Fitting an antibody to a Burkholderia response regulator

A surface that mixes carboxylates with aliphatic side chains poses a double problem: a binder must cover the nonpolar patches without burying charges that lack a partner. The site on this target, a response regulator transcription factor from Burkholderia, was such a surface, largely helical and acidic, with exposed leucines, an isoleucine and a pair of arginines. The binder was an antibody Fv. All structures and binding outcomes described here came from computation, not measurement.

Target sequence: MCPTQLVLIVDDDPSVRSSLRSLVRSIGCEARTFESGDSLLLSEAGENAPADCVICDINMPGISGIELQAALCRRGVTIAFIFLSAYLTERVRDAALAGGALCVLEKPADPDLLCRWLAIALERSRSGSTAA

Starting antibody, numbered sequentially along each chain: VH: EVQLVESGGGLVQPGGSLRLSCAASGFTISSFDMTWVRQAPGKGLEWIGYIDSKSGSTYYASWAKSRSTISRDTSKNTVYLQMGSLRAEDMAVYYCARLVYFLSWVMAAWGQGTTVTVSS VL: AIRMTQSPSSFSASTGDRVTITCQASESIDKYLSWYQQKPGKAPKLLIYYASYLLSGVPSRFSGSGSGTDFTLTISSLQPEDFATYYCAQSTDGPTIKFVFGGGTKVEIK

Here is the predicted structure of the unmutated complex.
């Protein structure tokens, strides 16, 4: 039995959270959803049950997705980030990638494209896990 | 659900010592830095110090450093505060809190406190 | 060492009032400031971090502003559950964590 991989989903829109949860589960992964960056930071996500990927909205009330990634890094948690943005600009993309994001996709994300990036993130996490 | 429960308060004599416990549930203390804060009757909040979740290293406010020891037992998911040479001004409610980094360090979850009374 | 001065120390207000509480640091603390609410007999709870960011679940009538040395907490329309003592606290980015609290501001019902 292969270990089930975990994807964290952070978006303030409940319909987006539900759609992404369904997508992640359709490829055989466990999904946990968070309505905000600070709700994720208050949890043990990535510490207690290592997460393999984060799908995260950049623009959220409170802490932004880019700030969330930086805060997790400060905590010593290194997880691949796939960002979603309704207002994608060159400046936003550059900031996210400079912070170490895997990619930035415009909302609404094409499900096939998102699944391709998820596969990349999950493979990198499996390789990192087995390399240790 | 995250919960912090302090215990070990009560009546102590001047010159005596205290040993307080903070039992955590809903998370492991190896994942989050933990801190102690006190509040004298009718007074404000006063930070005491913290313990680093990864290393177990401790750091204290200047006034507390010579008389205070913060420690933990990860197997019991419990943080401790020991303080000696107690005086009347040490009479307070003692809180433990979980530290989280939100662009800066904050005290995100608090226990309800345990009361230490110093007789005089 | 940094001192945090809150004003006023207390004041009376009515439900629906706009409330402003100030906090002044003795030297620049950038945006490393948080606001806590404490009701009698209860532990404090975090409201605002990094000067202006509202913790999820905190009502939108709360807002924070400022940077450097001068900071404010505003309650746009005071509700019955908002009568409490409010504390500012200097916080840090690290690597060593420190906190310095202001003296508190008690908001009392008129």
């Amino acid at each position: 039995m292969c270990p089930t991989q975990l994807v964290l989903i952070v978006d303030d829109d409940p319909s987006v959270r539900s759609s992404l949860r369904s997508l992640v589960r359709s490829i055989g992964c466990e999904a946990r959803t968070f309505e905000s960056g600070d709700s994720l930071l208050l949890s043990e996500a990535g510490e207690n049950a290592p997460a393999d990927c984060v799908i995260c909205d950049i623009n959220m009330p409170g802490i932004s997705g880019i700030e969330l990634q930086a805060a997790l890094c400060r905590r010593g948690v290194t997880i691949a980030f796939i960002f979603l943005s309704a207002y994608l600009t060159e400046r936003v993309r550059d900031a996210a990638l400079a912070g170490g994001a895997l990619c930035v996709l415009e909302k609404p994300a094409d499900p096939d494209l998102l699944c391709r990036w998820l596969a990349i993130a999950l493979e990198r996490s499996r390789s990192g896990s087995t390399a240790a | 659900e995250v919960q912090l429960v302090e215990s070990g308060g009560g009546l102590v004599q001047p010159g005596g010592s205290l040993r307080l416990s903070c039992a955590a549930s809903g998370f492991t203390i190896s994942s989050f830095d933990m801190t102690w804060v006190r509040q004298a009757p009718g007074k404000g909040l006063e930070w005491i110090g913290y313990i680093d979740s990864k290393s177990g290293s401790t750091y204290y406010a200047s006034w507390a450093k010579s008389r205070s020891t913060i420690s933990r037992d990860t197997s019991k998911n419990t943080v401790y505060l020991q303080m000696g040479s107690l005086r009347a001004e040490d009479m307070a409610v003692y809180y433990c809190a979980r530290l989280v980094y939100f662009l800066s360090w904050v005290m995100a979850a608090w226990g309800q406190g345990t009361t230490v009374t110093v007789s005089s | 060492a940094i001192r945090m001065t809150q004003s006023p120390s207390s004041f009376s207000a009515s439900t629906g009032d706009r409330v402003t509480i100030t906090c002044q640091a003795s030297e620049s603390i950038d945006k490393y400031l948080s606001w806590y609410q404490q009701k009698p007999g209860k532990a404090p709870k975090l409201l605002i971090y990094y000067a202006s960011y509202l913790l999820s679940g905190v009502p939108s009538r709360f807002s924070g502003s400022g940077s450097g040395t001068d900071f404010t907490l505003t309650i746009s329309s005071l509700q019955p559950e908002d009568f409490a003592t409010y504390y500012c606290a200097q916080s840090t980015d690290g690597p060593t964590i420190k906190f310095v609290f202001g003296g508190g501001t008690k908001v009392e019902i008129k």

At the start, heavy Phe27, Thr28, Ser31 and Phe32 in CDR-H1 gathered around target Glu44. CDR-H3 covered target Leu41, Leu42 and Ile63 and reached Arg74. In CDR-L2, light Tyr53 hydrogen-bonded to target Glu67, while light Leu55 and Ser56 met target Asp38.

The first variant combined heavy F27H and W105R, and predicted affinity fell sharply. Heavy Phe27 had rested against target Glu44, while heavy Trp105 only grazed target Arg74. The variant could not be placed reliably, so either aromatic residue might have mattered, through contact or by supporting its loop. The starting antibody remained the working design.

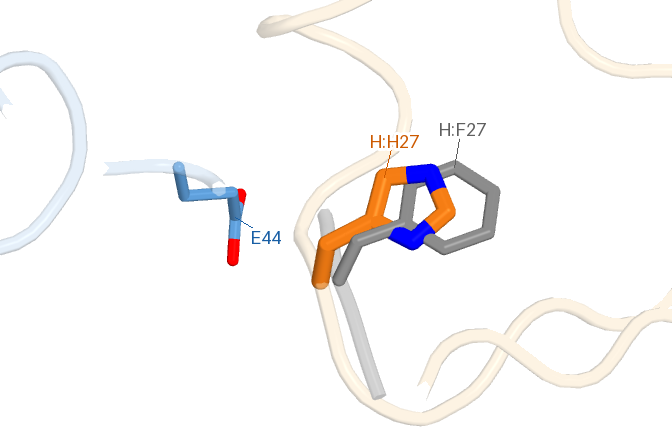
Heavy F27H beside target Glu44, overlaid on the earlier design's pose, with the old side chain gray, the new one orange and target residues blue. These views use one predicted model apiece and draw its polar contacts as dashes; the text follows the consensus of the predictions, so the two can differ.

With heavy F102L and A108H, the modelled interaction got stronger. Heavy Leu102 kept the phenylalanine's contacts with target Asp38, Leu41 and Leu42, and heavy His108 lay against Leu42, which alanine had scarcely reached. Light Tyr49 gained contact with target Asp38, although heavy Val100 left target Leu41 and heavy Tyr101 left target Ala71. A closer fit around the target's leucines may have outweighed those losses. Both mutations were kept.

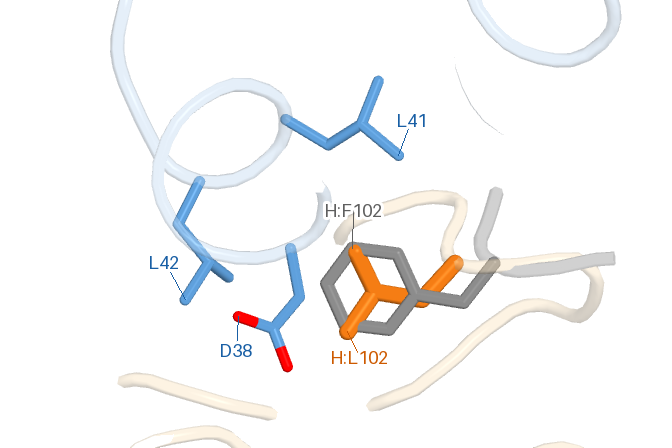
Heavy F102L with target Asp38, Leu41 and Leu42.

Heavy Y101L with light G94N came out ahead in the prediction. Heavy Leu101 still leaned on target Arg74 but gave up the tyrosine's hydrogen bond. Light Gly94 had brushed that arginine, whereas asparagine made no lasting contact, and light Asp93 lost its backbone hydrogen bond to it. These losses did not explain the gain. Both mutations entered the working design.

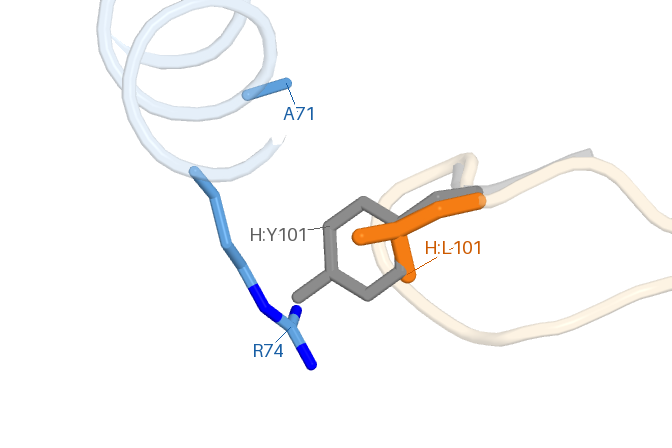
Heavy Y101L with target Ala71 and Arg74.

Heavy T28S and light D93E left predicted affinity essentially unchanged. Heavy Ser28 retained the backbone hydrogen bond to target Glu44 but lacked threonine's side-chain bond. Light Asp93 by now formed a salt bridge with target Arg74, and glutamate preserved it. The pair was set aside.

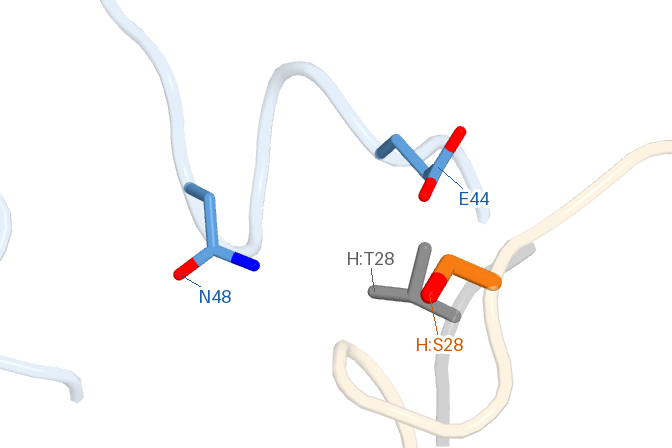
Heavy T28S with target Glu44 and Asn48.

Heavy L101Y and L102F, which restored two original aromatic residues, were computed to be unfavorable. Heavy Tyr101 reached target Ala71 as well as Arg74, and heavy Phe102 touched the same residues as leucine. The heavy chain gained further contacts, but light Tyr49 and Leu55 lost their packing against target Asp38. The larger rings may have shifted the fit at the light chain's expense. Both leucines stayed.

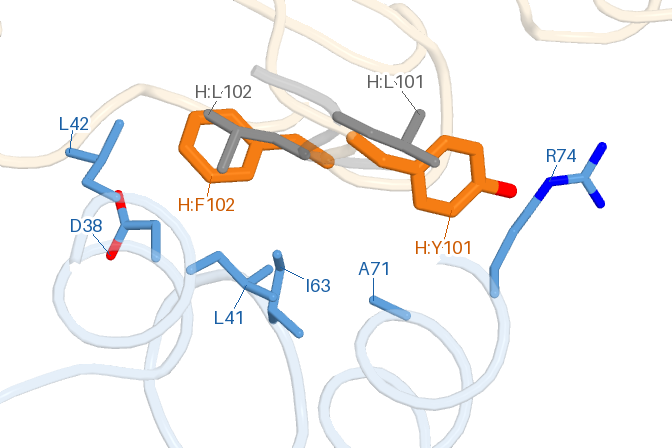
Heavy L102F and L101Y with target Asp38, Leu41, Leu42, Ile63, Ala71 and Arg74.

Pairing heavy L101Y with heavy H108D made no appreciable difference to the modelled interaction. Tyrosine again added contact with target Ala71, and aspartate, like histidine, lay against target Leu42. This suggested that heavy Phe102 had been the liability in the preceding variant, although heavy Asp108 could have masked a cost of the tyrosine. The working design was retained.

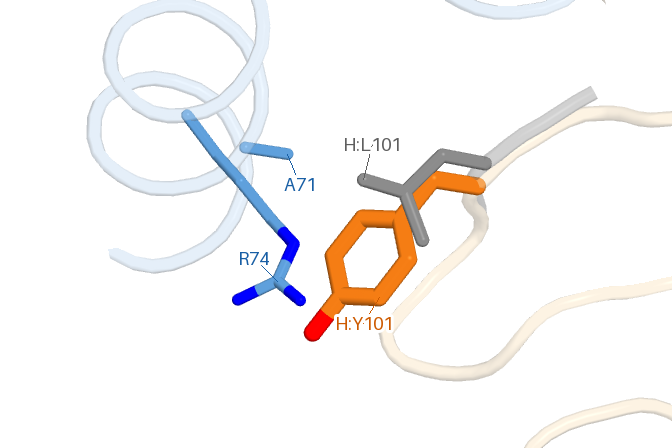
Heavy L101Y with target Ala71 and Arg74.

The variant carrying heavy S31Y and light L55R came out far behind in the prediction. Heavy Ser31 had hydrogen-bonded to target Glu44 and Asn48, and light Leu55 had rested on target Asp38. Arginine might seem a natural partner for that aspartate, but no dependable binding arrangement emerged. Crowding at either position was a possible cause, and both mutations were dropped.

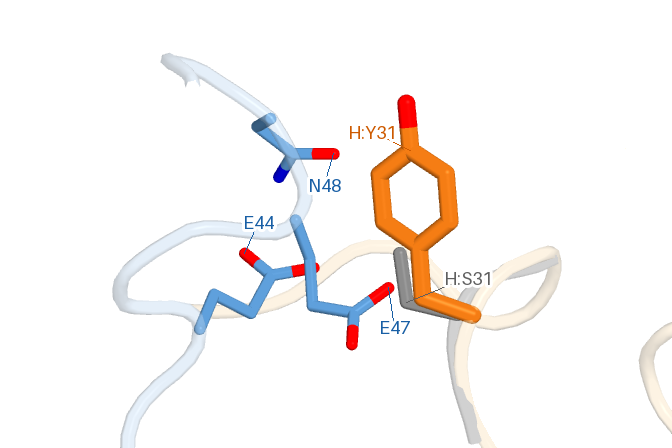
Heavy S31Y overlaid on the earlier design's pose, with target Glu44, Glu47 and Asn48.

Predicted affinity fell with heavy T28R and light L55S. Heavy Arg28 kept only the backbone hydrogen bond to target Glu44 and formed no salt bridge. Light Ser55 lost the leucine's contact with target Asp38, and light Tyr49 also let go of that residue, though light Ser56 gained a hydrogen bond to it. Since losing threonine's side-chain bond had been tolerated earlier, poorer cover of Asp38 seemed the likelier cause. Neither mutation was kept.

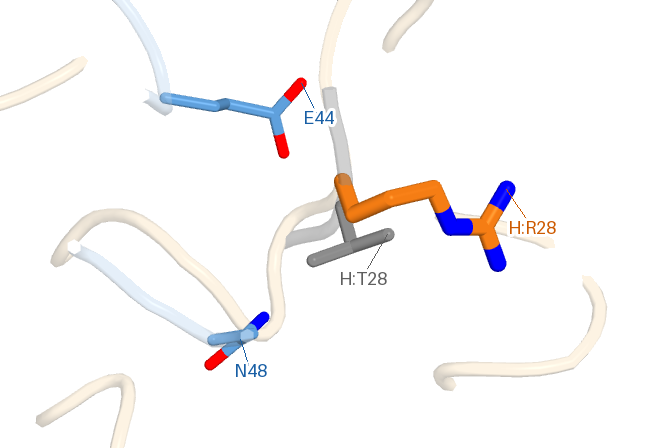
Heavy T28R with target Glu44 and Asn48.

Heavy T28S, S30T and D33S, together with light D93E, strengthened the modelled interaction. As before, heavy Ser28 held target Glu44 by a backbone hydrogen bond and light Glu93 paired with target Arg74. Those two mutations had been neutral on the same background, which pointed to S30T, D33S or their interplay with the pair. Neither heavy position 30 nor 33 contacted the target consistently, before or after, yet heavy Ser31 now nestled against target Glu44 and heavy Phe32 against target Ser43. The loop may have settled better, and removing a negative charge near an acidic surface may have helped. All four mutations were carried forward.

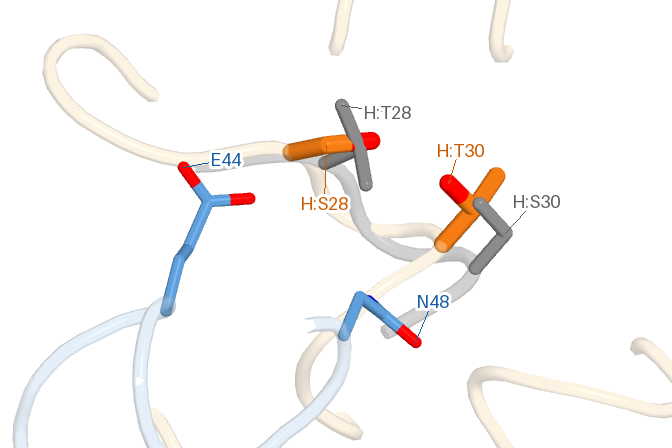
Heavy T28S and S30T with target Glu44 and Asn48.

Heavy S31I and F32D with light Y53Q and S56G were computed to be strongly unfavorable. Heavy Ser31 and light Ser56 had supplied hydrogen bonds, heavy Phe32 had covered target Ser43, Glu44 and Glu47, and light Tyr53 had spanned target Gly62, Ile63 and Glu67. The variant had no trustworthy placement and was discarded. Repulsion between the new aspartate and the target's glutamates was plausible, but could not be separated from the loss of hydroxyls and rings.

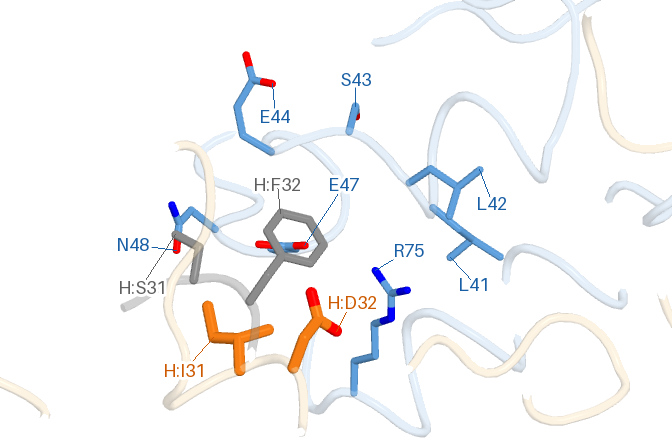
Heavy F32D and S31I with target Leu41, Leu42, Ser43, Glu44, Glu47, Asn48 and Arg75.

Light T92N and K98S came out about level with the working design in the prediction. Neither CDR-L3 position engaged the target consistently with its old or new side chain, which fitted the lack of effect. They were not adopted.

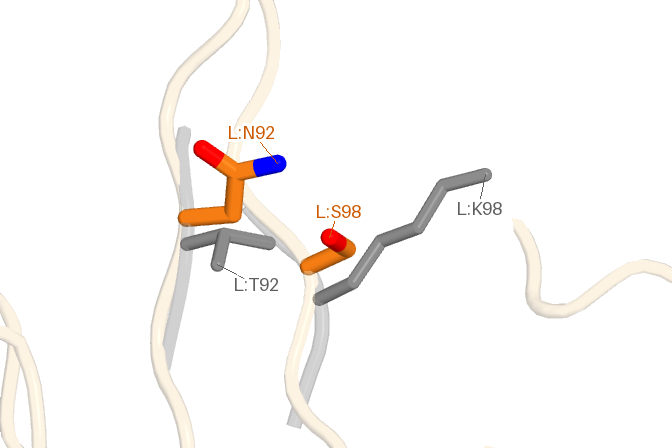
Light T92N and K98S, with no target residue near enough to be drawn.

With heavy S31K and light L55Y, the modelled interaction got much weaker. Heavy Lys31 touched target Glu44 and Asn48, but lost serine's hydrogen bonds and made no salt bridge. Light Tyr55 met target Leu42 instead of Asp38, light Tyr49 lost its packing against that aspartate, and light Ser56 lost its hydrogen bond to target Ser36. Enlarging heavy position 31 and light position 55 together again appeared to disturb the fit, and the working design stood.

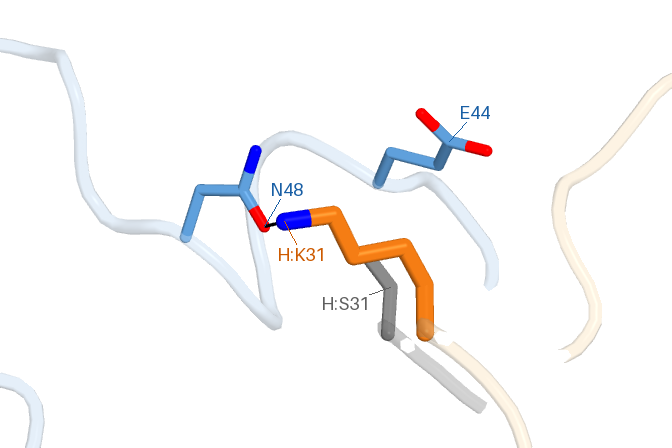
Heavy S31K with target Glu44 and Asn48.

Heavy F27L and L103T with light Y53H and E93Y lowered predicted affinity. Heavy Leu27 hardly reached target Glu44, where phenylalanine had rested, and light Tyr93 forfeited the salt bridge to target Arg74. Light His53 kept the hydrogen bond to target Glu67 but lost target Ile63, while heavy Thr103 retained Ile63 and added Glu67. The scattered losses probably outweighed that addition, and none of the four was kept.

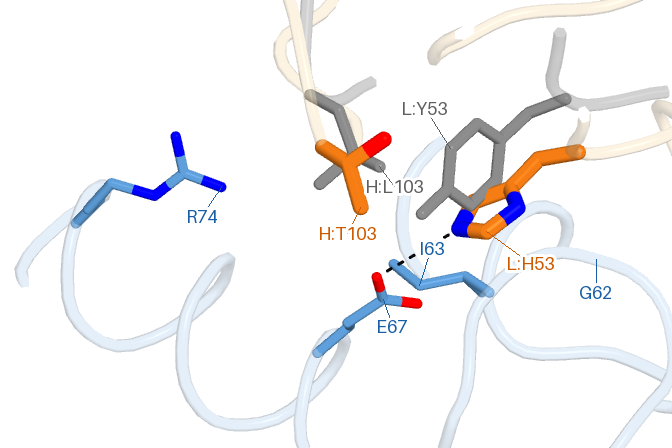
Light Y53H and heavy L103T with target Gly62, Ile63, Glu67 and Arg74.

Heavy V100I and L103F finished far behind in the prediction. Isoleucine touched target Leu42 as valine had. Heavy Phe103 extended beyond the leucine's contact with target Ile63 to Glu67 and Ala71, and added a backbone hydrogen bond to target Arg74. Heavy Leu102, however, lost target Leu42, suggesting that the extra bulk pried CDR-H3 from its seat. Both mutations were rejected.

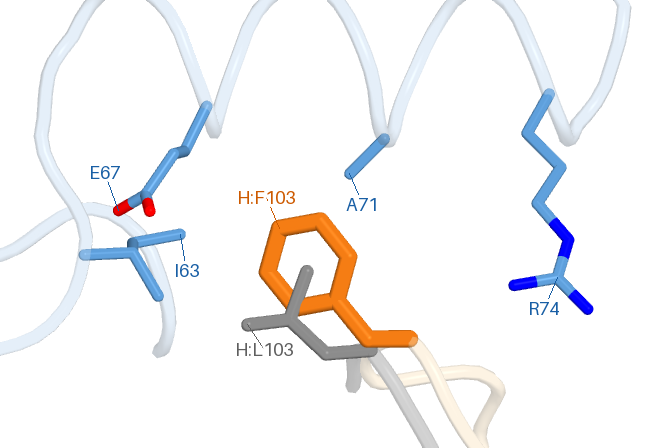
Heavy L103F with target Ile63, Glu67, Ala71 and Arg74.

The best design overall carried heavy T28S, S30T, D33S, Y101L, F102L and A108H with light D93E and G94N. Its predicted affinity was far above that of the start, and its interface was modelled with confidence.

Final sequence: VH: EVQLVESGGGLVQPGGSLRLSCAASGFSITSFSMTWVRQAPGKGLEWIGYIDSKSGSTYYASWAKSRSTISRDTSKNTVYLQMGSLRAEDMAVYYCARLVLLLSWVMHAWGQGTTVTVSS VL: AIRMTQSPSSFSASTGDRVTITCQASESIDKYLSWYQQKPGKAPKLLIYYASYLLSGVPSRFSGSGSGTDFTLTISSLQPEDFATYYCAQSTENPTIKFVFGGGTKVEIK

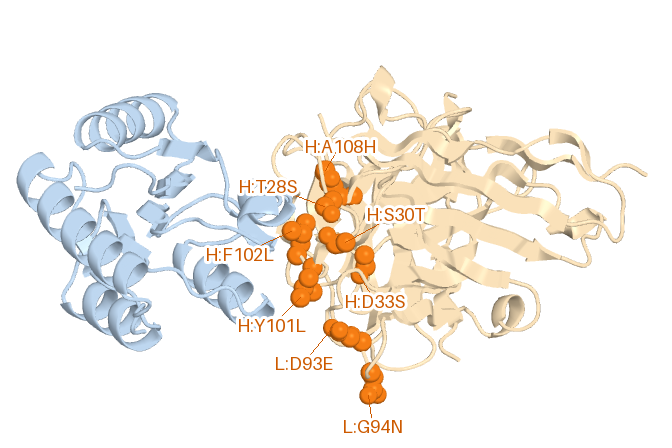
The final complex, with the target pale blue, the binder pale orange and side chains that differ from the start shown as orange spheres.

The predictions favored moderately sized aliphatic side chains in CDR-H3: heavy Val100 and Leu102 over the target's Leu41 and Leu42 patch, heavy Leu103 on target Ile63, and heavy Leu101 along target Arg74. Heavy position 108 reached target Leu42 as either histidine or aspartate. Around the carboxylates, they favored small hydrogen-bonding residues flanked by rings or leucine. Heavy Ser28 and Ser31 worked with Phe27 and Phe32 at target Glu44, and light Ser56 worked with Tyr49 and Leu55 at target Asp38. Light Tyr53 at target Glu67 and an acidic light residue 93 facing target Arg74 completed the pattern.

Because mutations came in groups, the cautions applied to combinations. The predictions disfavored those that put phenylalanine at heavy 102 or 103, enlarged heavy Ser31, replaced light Leu55, or exchanged the aromatic residues at heavy 27, 32 and 105 or light 53. Introducing lysine or arginine near the target's acids never came with a predicted gain, so preserving the close fit appeared to matter more than adding opposite charge.